# Substitutions in a minibinder against a fungal NAD(P)-binding protein

The target is an NAD(P)-binding protein from fungi, or possibly one domain of it.

Target sequence: MASSIPVILCGRTEGIGAGVIEALKPEIEVIHFILTPEAGKNQIPALLKGDKNVLSDSGLGSKNYERTAEALLLGAGYSEEEIEEMREASKEVKGVPWLRPDTEKPAPPLGPEYGKALVARIKETMNGLAEKGEMGQDAVVWY

Starting binder sequence: PSDREAREIIAEVVLKELGVPERKMFIQKVGRNTYVATAELPLDQEVSDEIMRRLRRSFRARNAEIEEYVVYELEGLKFWQARIKFS

Modelled complex:
């Protein structure tokens, strides 16, 4: 059976986050949801090490901590400085790709399809990484 | 403005004029000076022409324009979503 890819999702809004989590199924399982950069600095390194006791500030995510995340998916609510701080906190753990939205790509149309278009871009980017054997590398990847 | 300043301005204006706190917003940079803000509204909240005039006025005071906006419902939630460009 093909299994989903386990990921951490960073987003500023739980309502939007819940919709994204559902739209990512079945290909991508969000095991843990992170709201703030401060939480990300503490929780991401622990999760990437396989720590099963990480406390979550959110009810979102499957919380299937028997799995270790293979990528981070970041929403658009984080500054370059915040992302650098989270990455610095995680520099000592085995790397995974950090997917960030690409502002050089045309924005999707406004409305109910906006989020679905971004999810489709995430899935395409993840599929490309998997096909190239690049899922085990510490890199920022743009979707 | 810087990316941080732009995001703070959007959050501040939307909170003031729509009453939506930052935790119910999603702000995405989609161009050099252009952002899409998505704000979750109560289902019974209308976005009247007067509210939009106030939003546009408040953004213009911060050197920003609302280029396009929509109000839509998706999966039992209601959203105000706008593309905002800083000059």

All structures and outcomes here are computed from a structural model, so they are plausible predictions that no measurement has confirmed.

## Trial 1: M25Q

M25Q is predicted to be harmless but brings no gain over the starting design, which remains the incumbent. Met25, on the binder's first strand, only grazes target Thr13, and glutamine stays similarly peripheral beside target Arg12 and Thr13. Contacts appear elsewhere, including binder Arg4 against target Glu81, without changing the outcome.

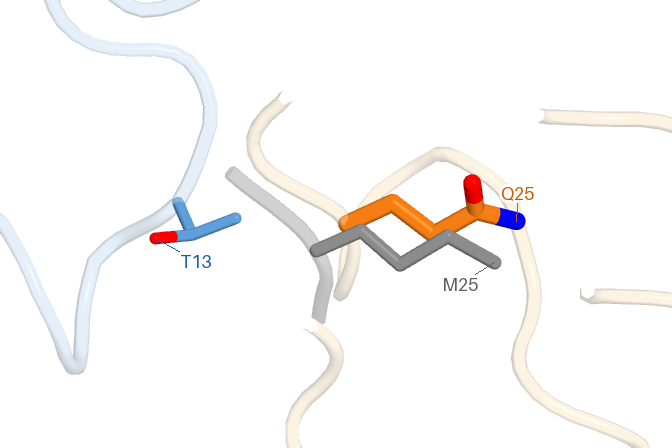
M25Q beside target Thr13, with the old side chain in gray, the new one in orange and the target in blue. Only one of the repeated predictions is pictured each time, with dashes for its possible hydrogen bonds; the discussion ignores those that don't recur across predictions.

## Trial 2: F26E

F26E is predicted to boost binding greatly. On the binder's first strand, Phe26 rests against target Ile16 and Gly75. Glutamate keeps the Ile16 contact, lies against target Arg12 and hydrogen-bonds to the backbone of Arg12 and Thr13. The likely explanation is that this target loop offers backbone amides, which a carboxylate can satisfy and a phenyl ring cannot. The variant becomes the incumbent.

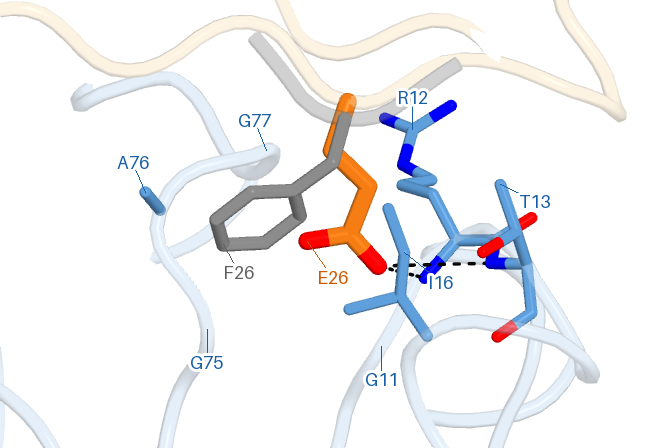
F26E among target residues including Arg12, Thr13, Ile16 and Gly75.

## Trial 3: I27L

The I27L variant is inferior by the score and is set aside. Binder Ile27, on the first strand, skims target Ala76 and Gly77. With leucine, the main chain hydrogen-bonds to that of Gly77, and binder Arg4 gains a salt bridge to target Glu81. These gains do not explain the loss, though a β-branched residue may simply suit the strand better.

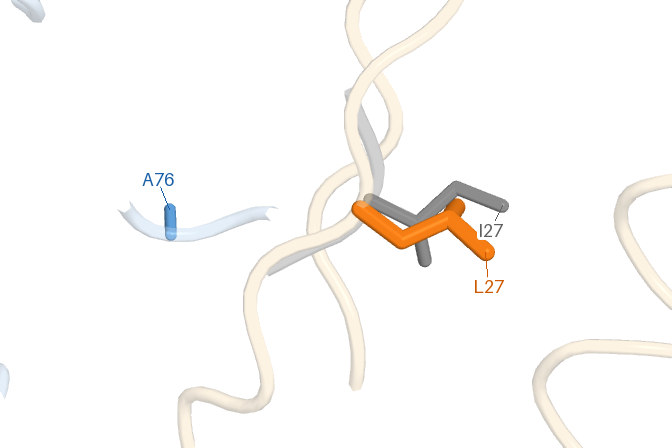
I27L next to target Ala76.

## Trial 4: Q81V

Q81V is predicted to be severely damaging. In the incumbent, Gln81 reaches from the binder's fourth strand to target Leu110 and Tyr114 and hydrogen-bonds to the backbone of target Gly111. The valine variant cannot be placed reliably on the target, so its contacts are unknown. Valine is probably too short to span this site.

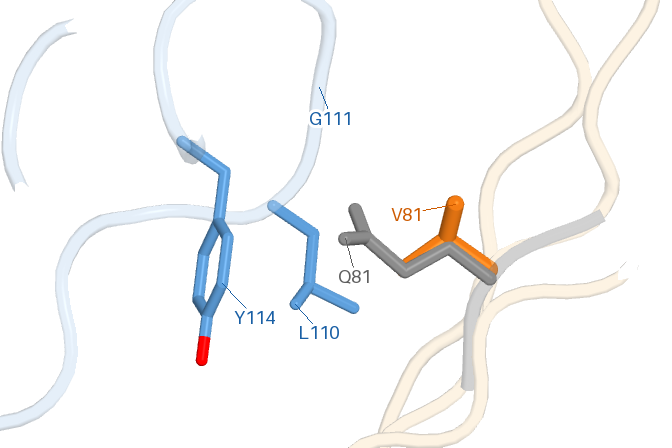
Q81V with target Leu110, Gly111 and Tyr114.

## Trial 5: V36L and F79I

Together, V36L and F79I are predicted to impair binding, and neither is kept. Leu36, on the binder's second strand, meets target Leu110 and Tyr114 as valine does, but binder Gln81 loses touch with Tyr114. On the fourth strand, binder Phe79 leans on target Ile16, whereas isoleucine finds no lasting partner.

The polar contacts also shift. Binder Glu26 leaves Ile16 and trades its hydrogen bond to the backbone of target Arg12 for one to that of Ala76, while binder Glu40 gains hydrogen bonds to target Thr13 and Gly15. Poorer packing may outweigh these additions, but this trial cannot divide the blame.

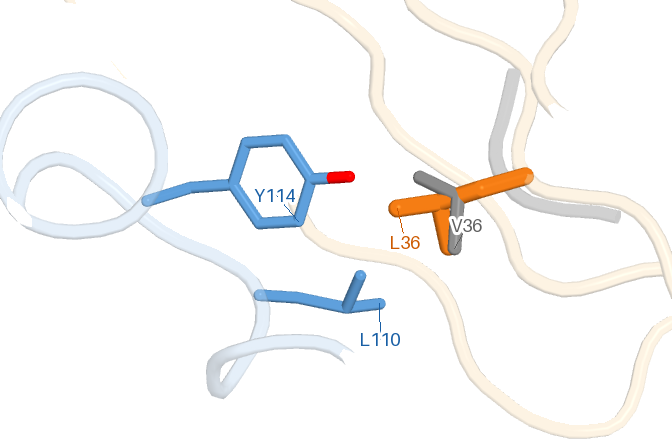
V36L beside target Leu110 and Tyr114.

## Trial 6: Q28Y

By the score, Q28Y is far inferior to the incumbent. Gln28, on the binder's first strand, touches target Ala76 and Tyr114 and hydrogen-bonds to the latter. Tyrosine still touches both, extends to target Pro101 and Leu118, and hydrogen-bonds to target Arg121 instead. The broader contact does not account for the result; perhaps the ring is too bulky to fit without strain.

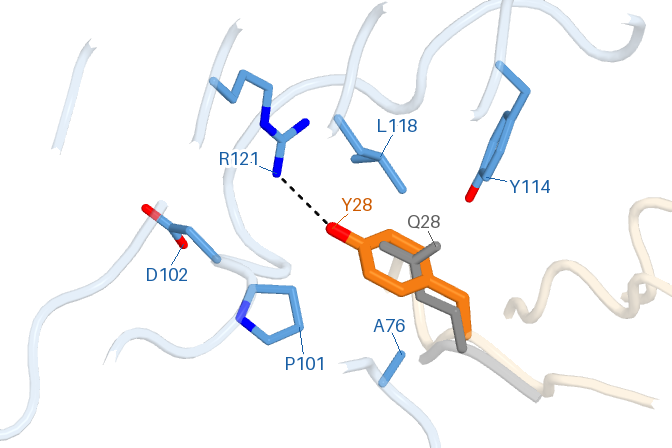
Q28Y amid target residues including Ala76, Pro101, Tyr114, Leu118 and Arg121.

## Trial 7: Q81N

Q81N is predicted to diminish binding sharply, so the binder keeps Gln81. Asparagine preserves the hydrogen bond to the backbone of target Gly111 and the contact with target Leu110, but, being a methylene shorter, no longer meets target Tyr114. This suggests that the hydrogen bond is insufficient by itself and that reaching the aromatic residue matters.

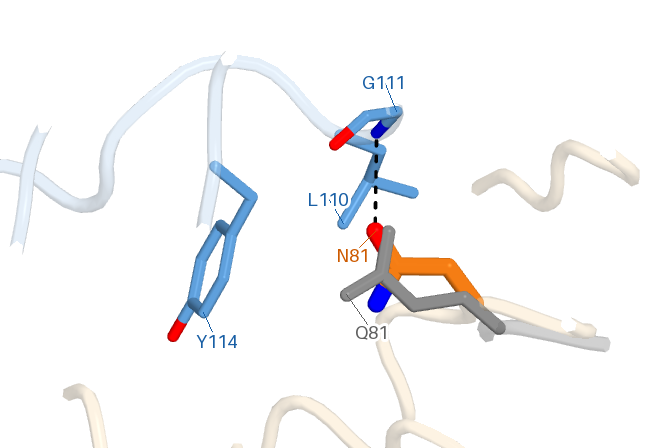
Q81N near target Leu110, Gly111 and Tyr114.

## Trial 8: V70A

V70A is predicted to be tolerated, with no real change, and the incumbent stands. Val70, on the binder's third strand, sits against target Leu110, while alanine only brushes Leu110 and Gly111. The contact seems dispensable, possibly because binder Val36, Glu68 and Gln81 also surround that leucine.

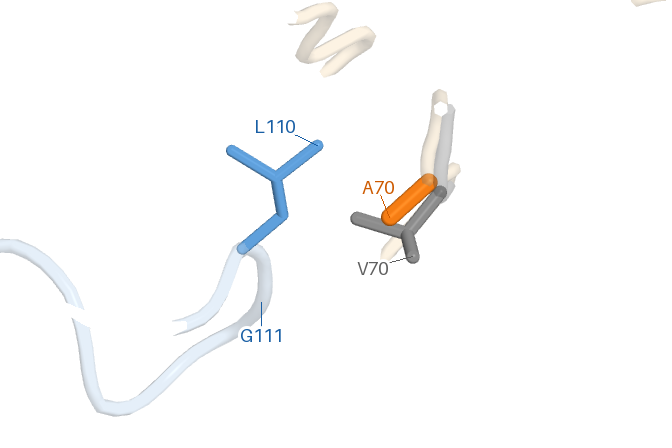
V70A alongside target Leu110 and Gly111.

## Trial 9: R23L

R23L comes out about level by the score and is not adopted. In this binder loop, arginine and leucine alike make only glancing contact with target Arg12 and Thr13, which may be why removing the charge matters little. Binder Glu26 gains a hydrogen bond to the backbone of target Ala76 and loses contact with target Ile16, to no net effect.

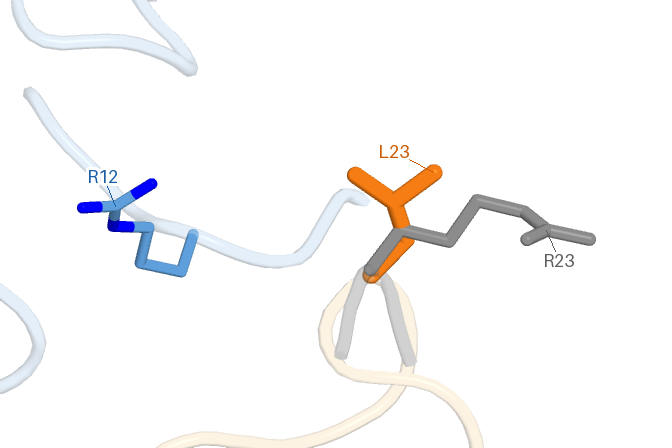
R23L near target Arg12.

## Trial 10: M25Q and E75N

The combination of M25Q and E75N is predicted to be advantageous, and both pass into the incumbent. Binder residue 25 stays at the fringe of target Arg12 and Thr13, and binder residue 75, in a loop, stays at the fringe of target Gly19, so the contacts offer no explanation. The neutral result for M25Q in trial 1 hints at a role for E75N, but that background lacks Glu26, and neither substitution can take sole credit.

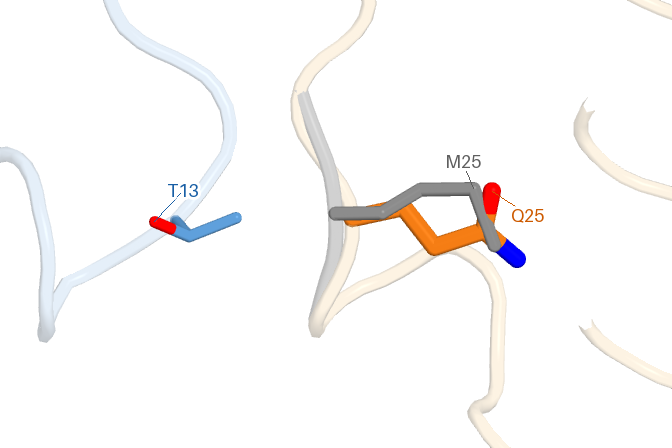
M25Q next to target Thr13.

## Trial 11: Q28G

Q28G is predicted to improve binding and is carried forward. The binder gives up the packing and hydrogen bond between Gln28 and target Tyr114, and glycine retains only a faint contact with target Ala76. Since tyrosine fares much worse than glutamine here and glycine better, space appears to be limiting. Removing the side chain may let the surrounding interface settle more comfortably.

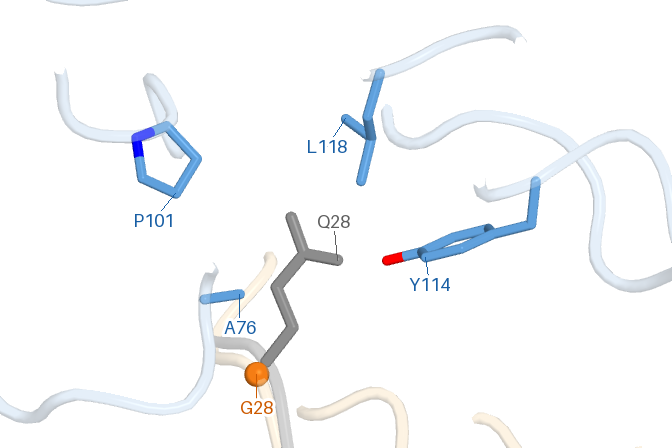
Q28G with target Ala76, Pro101, Tyr114 and Leu118.

## Trial 12: V36L

On its own, V36L is predicted to be harmful, and the binder retains Val36. Either side chain contacts target Leu110 and Tyr114, but with leucine, binder Gln81 again parts from Tyr114. Seeing this without F79I suggests that the larger side chain crowds its neighbour away from a useful contact.

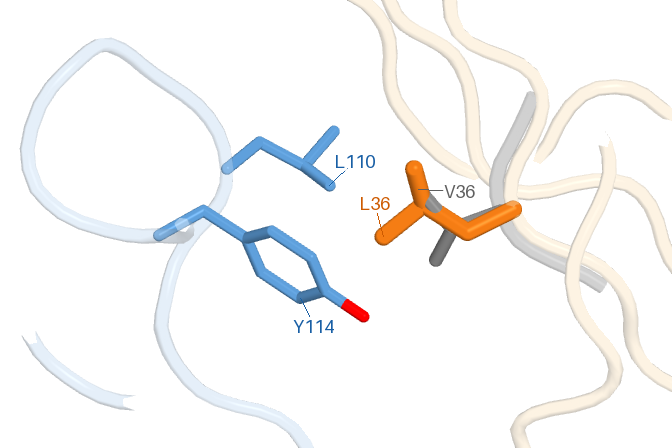
V36L with target Leu110 and Tyr114.

## Trial 13: Q81F

Q81F gives a design that is inferior by the score. Like glutamine, phenylalanine reaches target Leu110 and Tyr114, but it cannot hydrogen-bond to target Gly111, and binder Val36 loses contact with both Leu110 and Tyr114. Binder positions 36 and 81 appear to share a confined space, where bulk at either displaces the other.

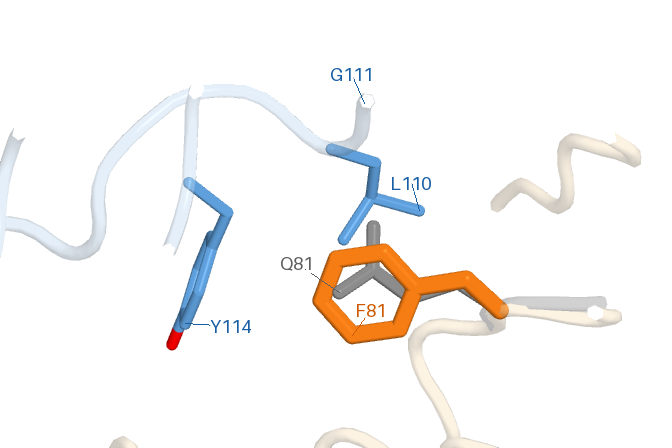
Q81F beside target Leu110, Gly111 and Tyr114.

## Trial 14: R7W and Y72S

Pairing R7W with Y72S is predicted to impair binding severely. Arg7, on the binder's first helix, hydrogen-bonds to the backbone of target Ala76 and lies along target Ser79; tryptophan makes no persistent contact. Tyr72, on the binder's third strand, covers target Gly111 and Pro112, whereas serine meets only Pro112, and binder Leu74 also comes away from that proline. Separate patches are disturbed at once, so either substitution could dominate. Both are discarded.

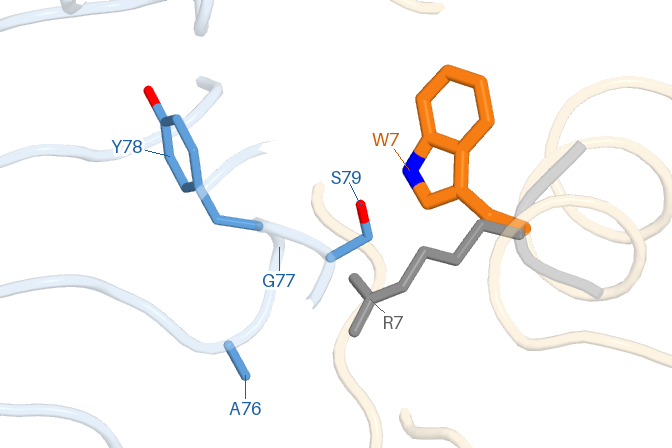
R7W near target Ala76, Gly77, Tyr78 and Ser79.

## Trial 15: I27R and Q81E

I27R with Q81E is predicted to diminish binding, leaving the incumbent in place. Where binder Ile27 skims target Ala76 and Gly77, arginine brings a positive charge close to target Arg12. Glutamate at binder position 81 keeps the contact with target Leu110 and the modelled hydrogen bond to Gly111, but loses Tyr114. Charge repulsion and lost packing could both contribute, despite a new contact between binder Glu26 and target Gly77.

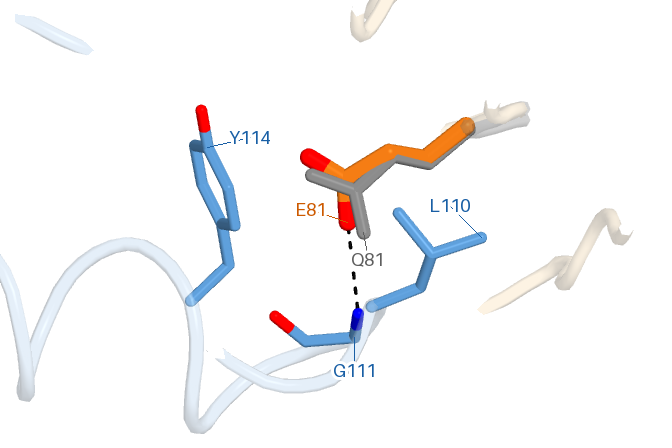
Q81E alongside target Leu110, Gly111 and Tyr114.

## Trial 16: T38A and Q81M

T38A and Q81M are jointly predicted to be tolerated, roughly matching the incumbent without replacing it. On the binder's second strand, alanine gives up most of the contact Thr38 makes with target Ile16. Methionine loses the hydrogen bond to target Gly111 but still lies against Leu110 and Tyr114, without displacing binder Val36. A long, flexible shape may therefore matter more than the hydrogen bond at position 81, although the substitutions could be offsetting each other.

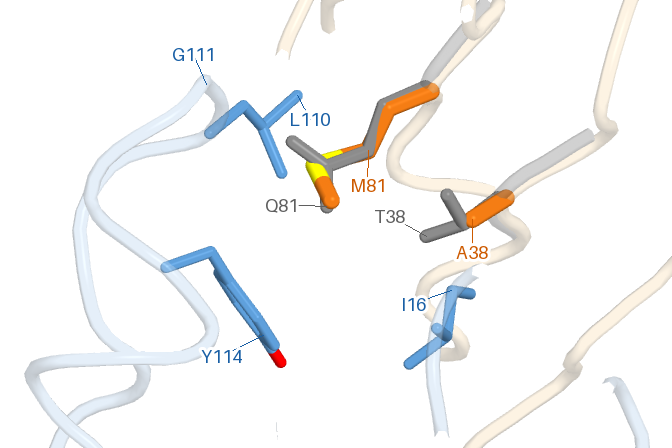
Q81M and T38A with target Ile16, Leu110, Gly111 and Tyr114.

## Trial 17: E40K and Y72L

The variant carrying E40K and Y72L is far inferior by the score. Glu40, on the binder's second strand, is at the edge of target Gly15, and lysine has no consistent partner. Binder Leu72 still contacts target Gly111 and Pro112, as tyrosine does, but binder Leu74 loses Pro112. The same loss in trial 14 suggests that the tyrosine ring organises this patch, though neither trial isolates position 72.

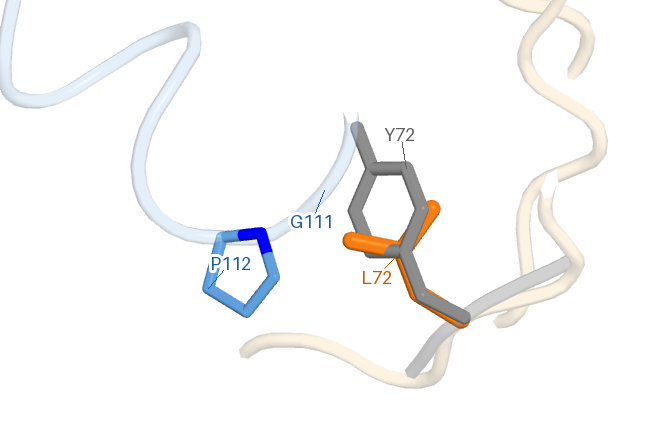
Y72L next to target Gly111 and Pro112.

## Trial 18: R23Q

R23Q is predicted to leave binding essentially unchanged and is not kept. Glutamine, like arginine, sits at the margin of target Arg12 and Thr13. Taken with R23L, this suggests that the binder's loop position is fairly indifferent to side-chain chemistry.

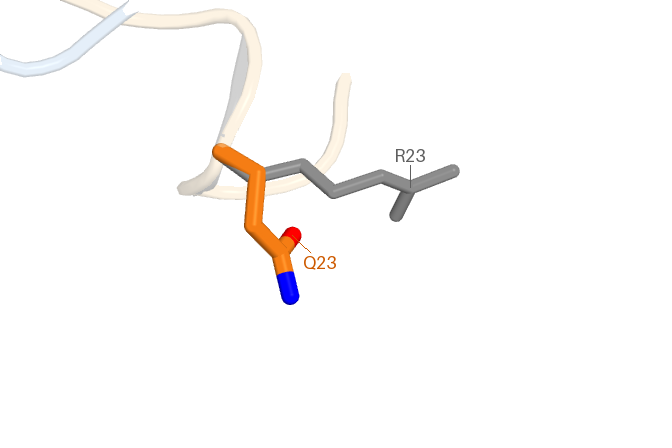
R23Q, with no target residue near enough to be drawn.

## The final design

The best design overall is the incumbent from trial 11, carrying M25Q, F26E, Q28G and E75N. It is far superior to the start by the score, and its interface is predicted with confidence.

Final binder sequence: PSDREAREIIAEVVLKELGVPERKQEIGKVGRNTYVATAELPLDQEVSDEIMRRLRRSFRARNAEIEEYVVYELNGLKFWQARIKFS

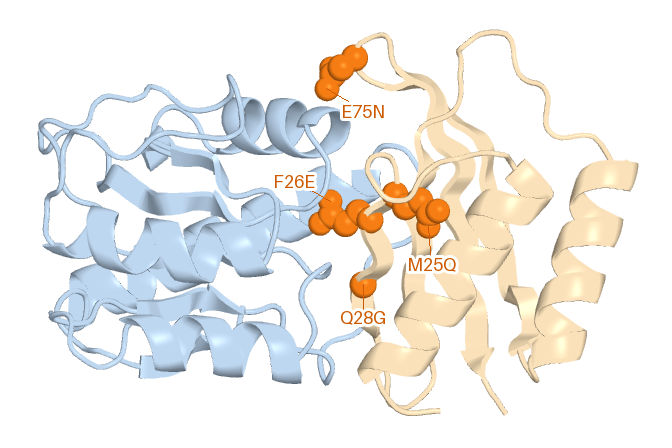
The whole final complex, with the target in pale blue, the binder in pale orange and the side chains that differ from the start as orange spheres.

## What this target wants from a binder

At the target's Arg12–Thr13 loop, the predictions strongly favor glutamate over phenylalanine at binder position 26. Its backbone hydrogen bonds are a tentative explanation, since the final model shows only packing against target Arg12 and Ile16. Binder Thr38 and Phe79 also cover Ile16.

Around target Leu110 and Tyr114, the predictions favor a close fit without crowding: compact valine at binder position 36, glycine at 28, and a long, unbranched, neutral side chain at 81. Glutamine serves there, and methionine may too. Shorter or aromatic residues at 81, leucine at 36 and tyrosine at 28 are disfavored.

The predictions also support keeping binder Ile27 and, on the weaker evidence of paired substitutions, Arg7 against the backbone of target Ala76 and binder Tyr72 and Leu74 over target Pro112. A positive charge at binder position 27, near target Arg12, is probably best avoided. Binder Gln25 and Asn75 are favored as a pair for no evident structural reason, while positions 23 and 70 accept the changes tried.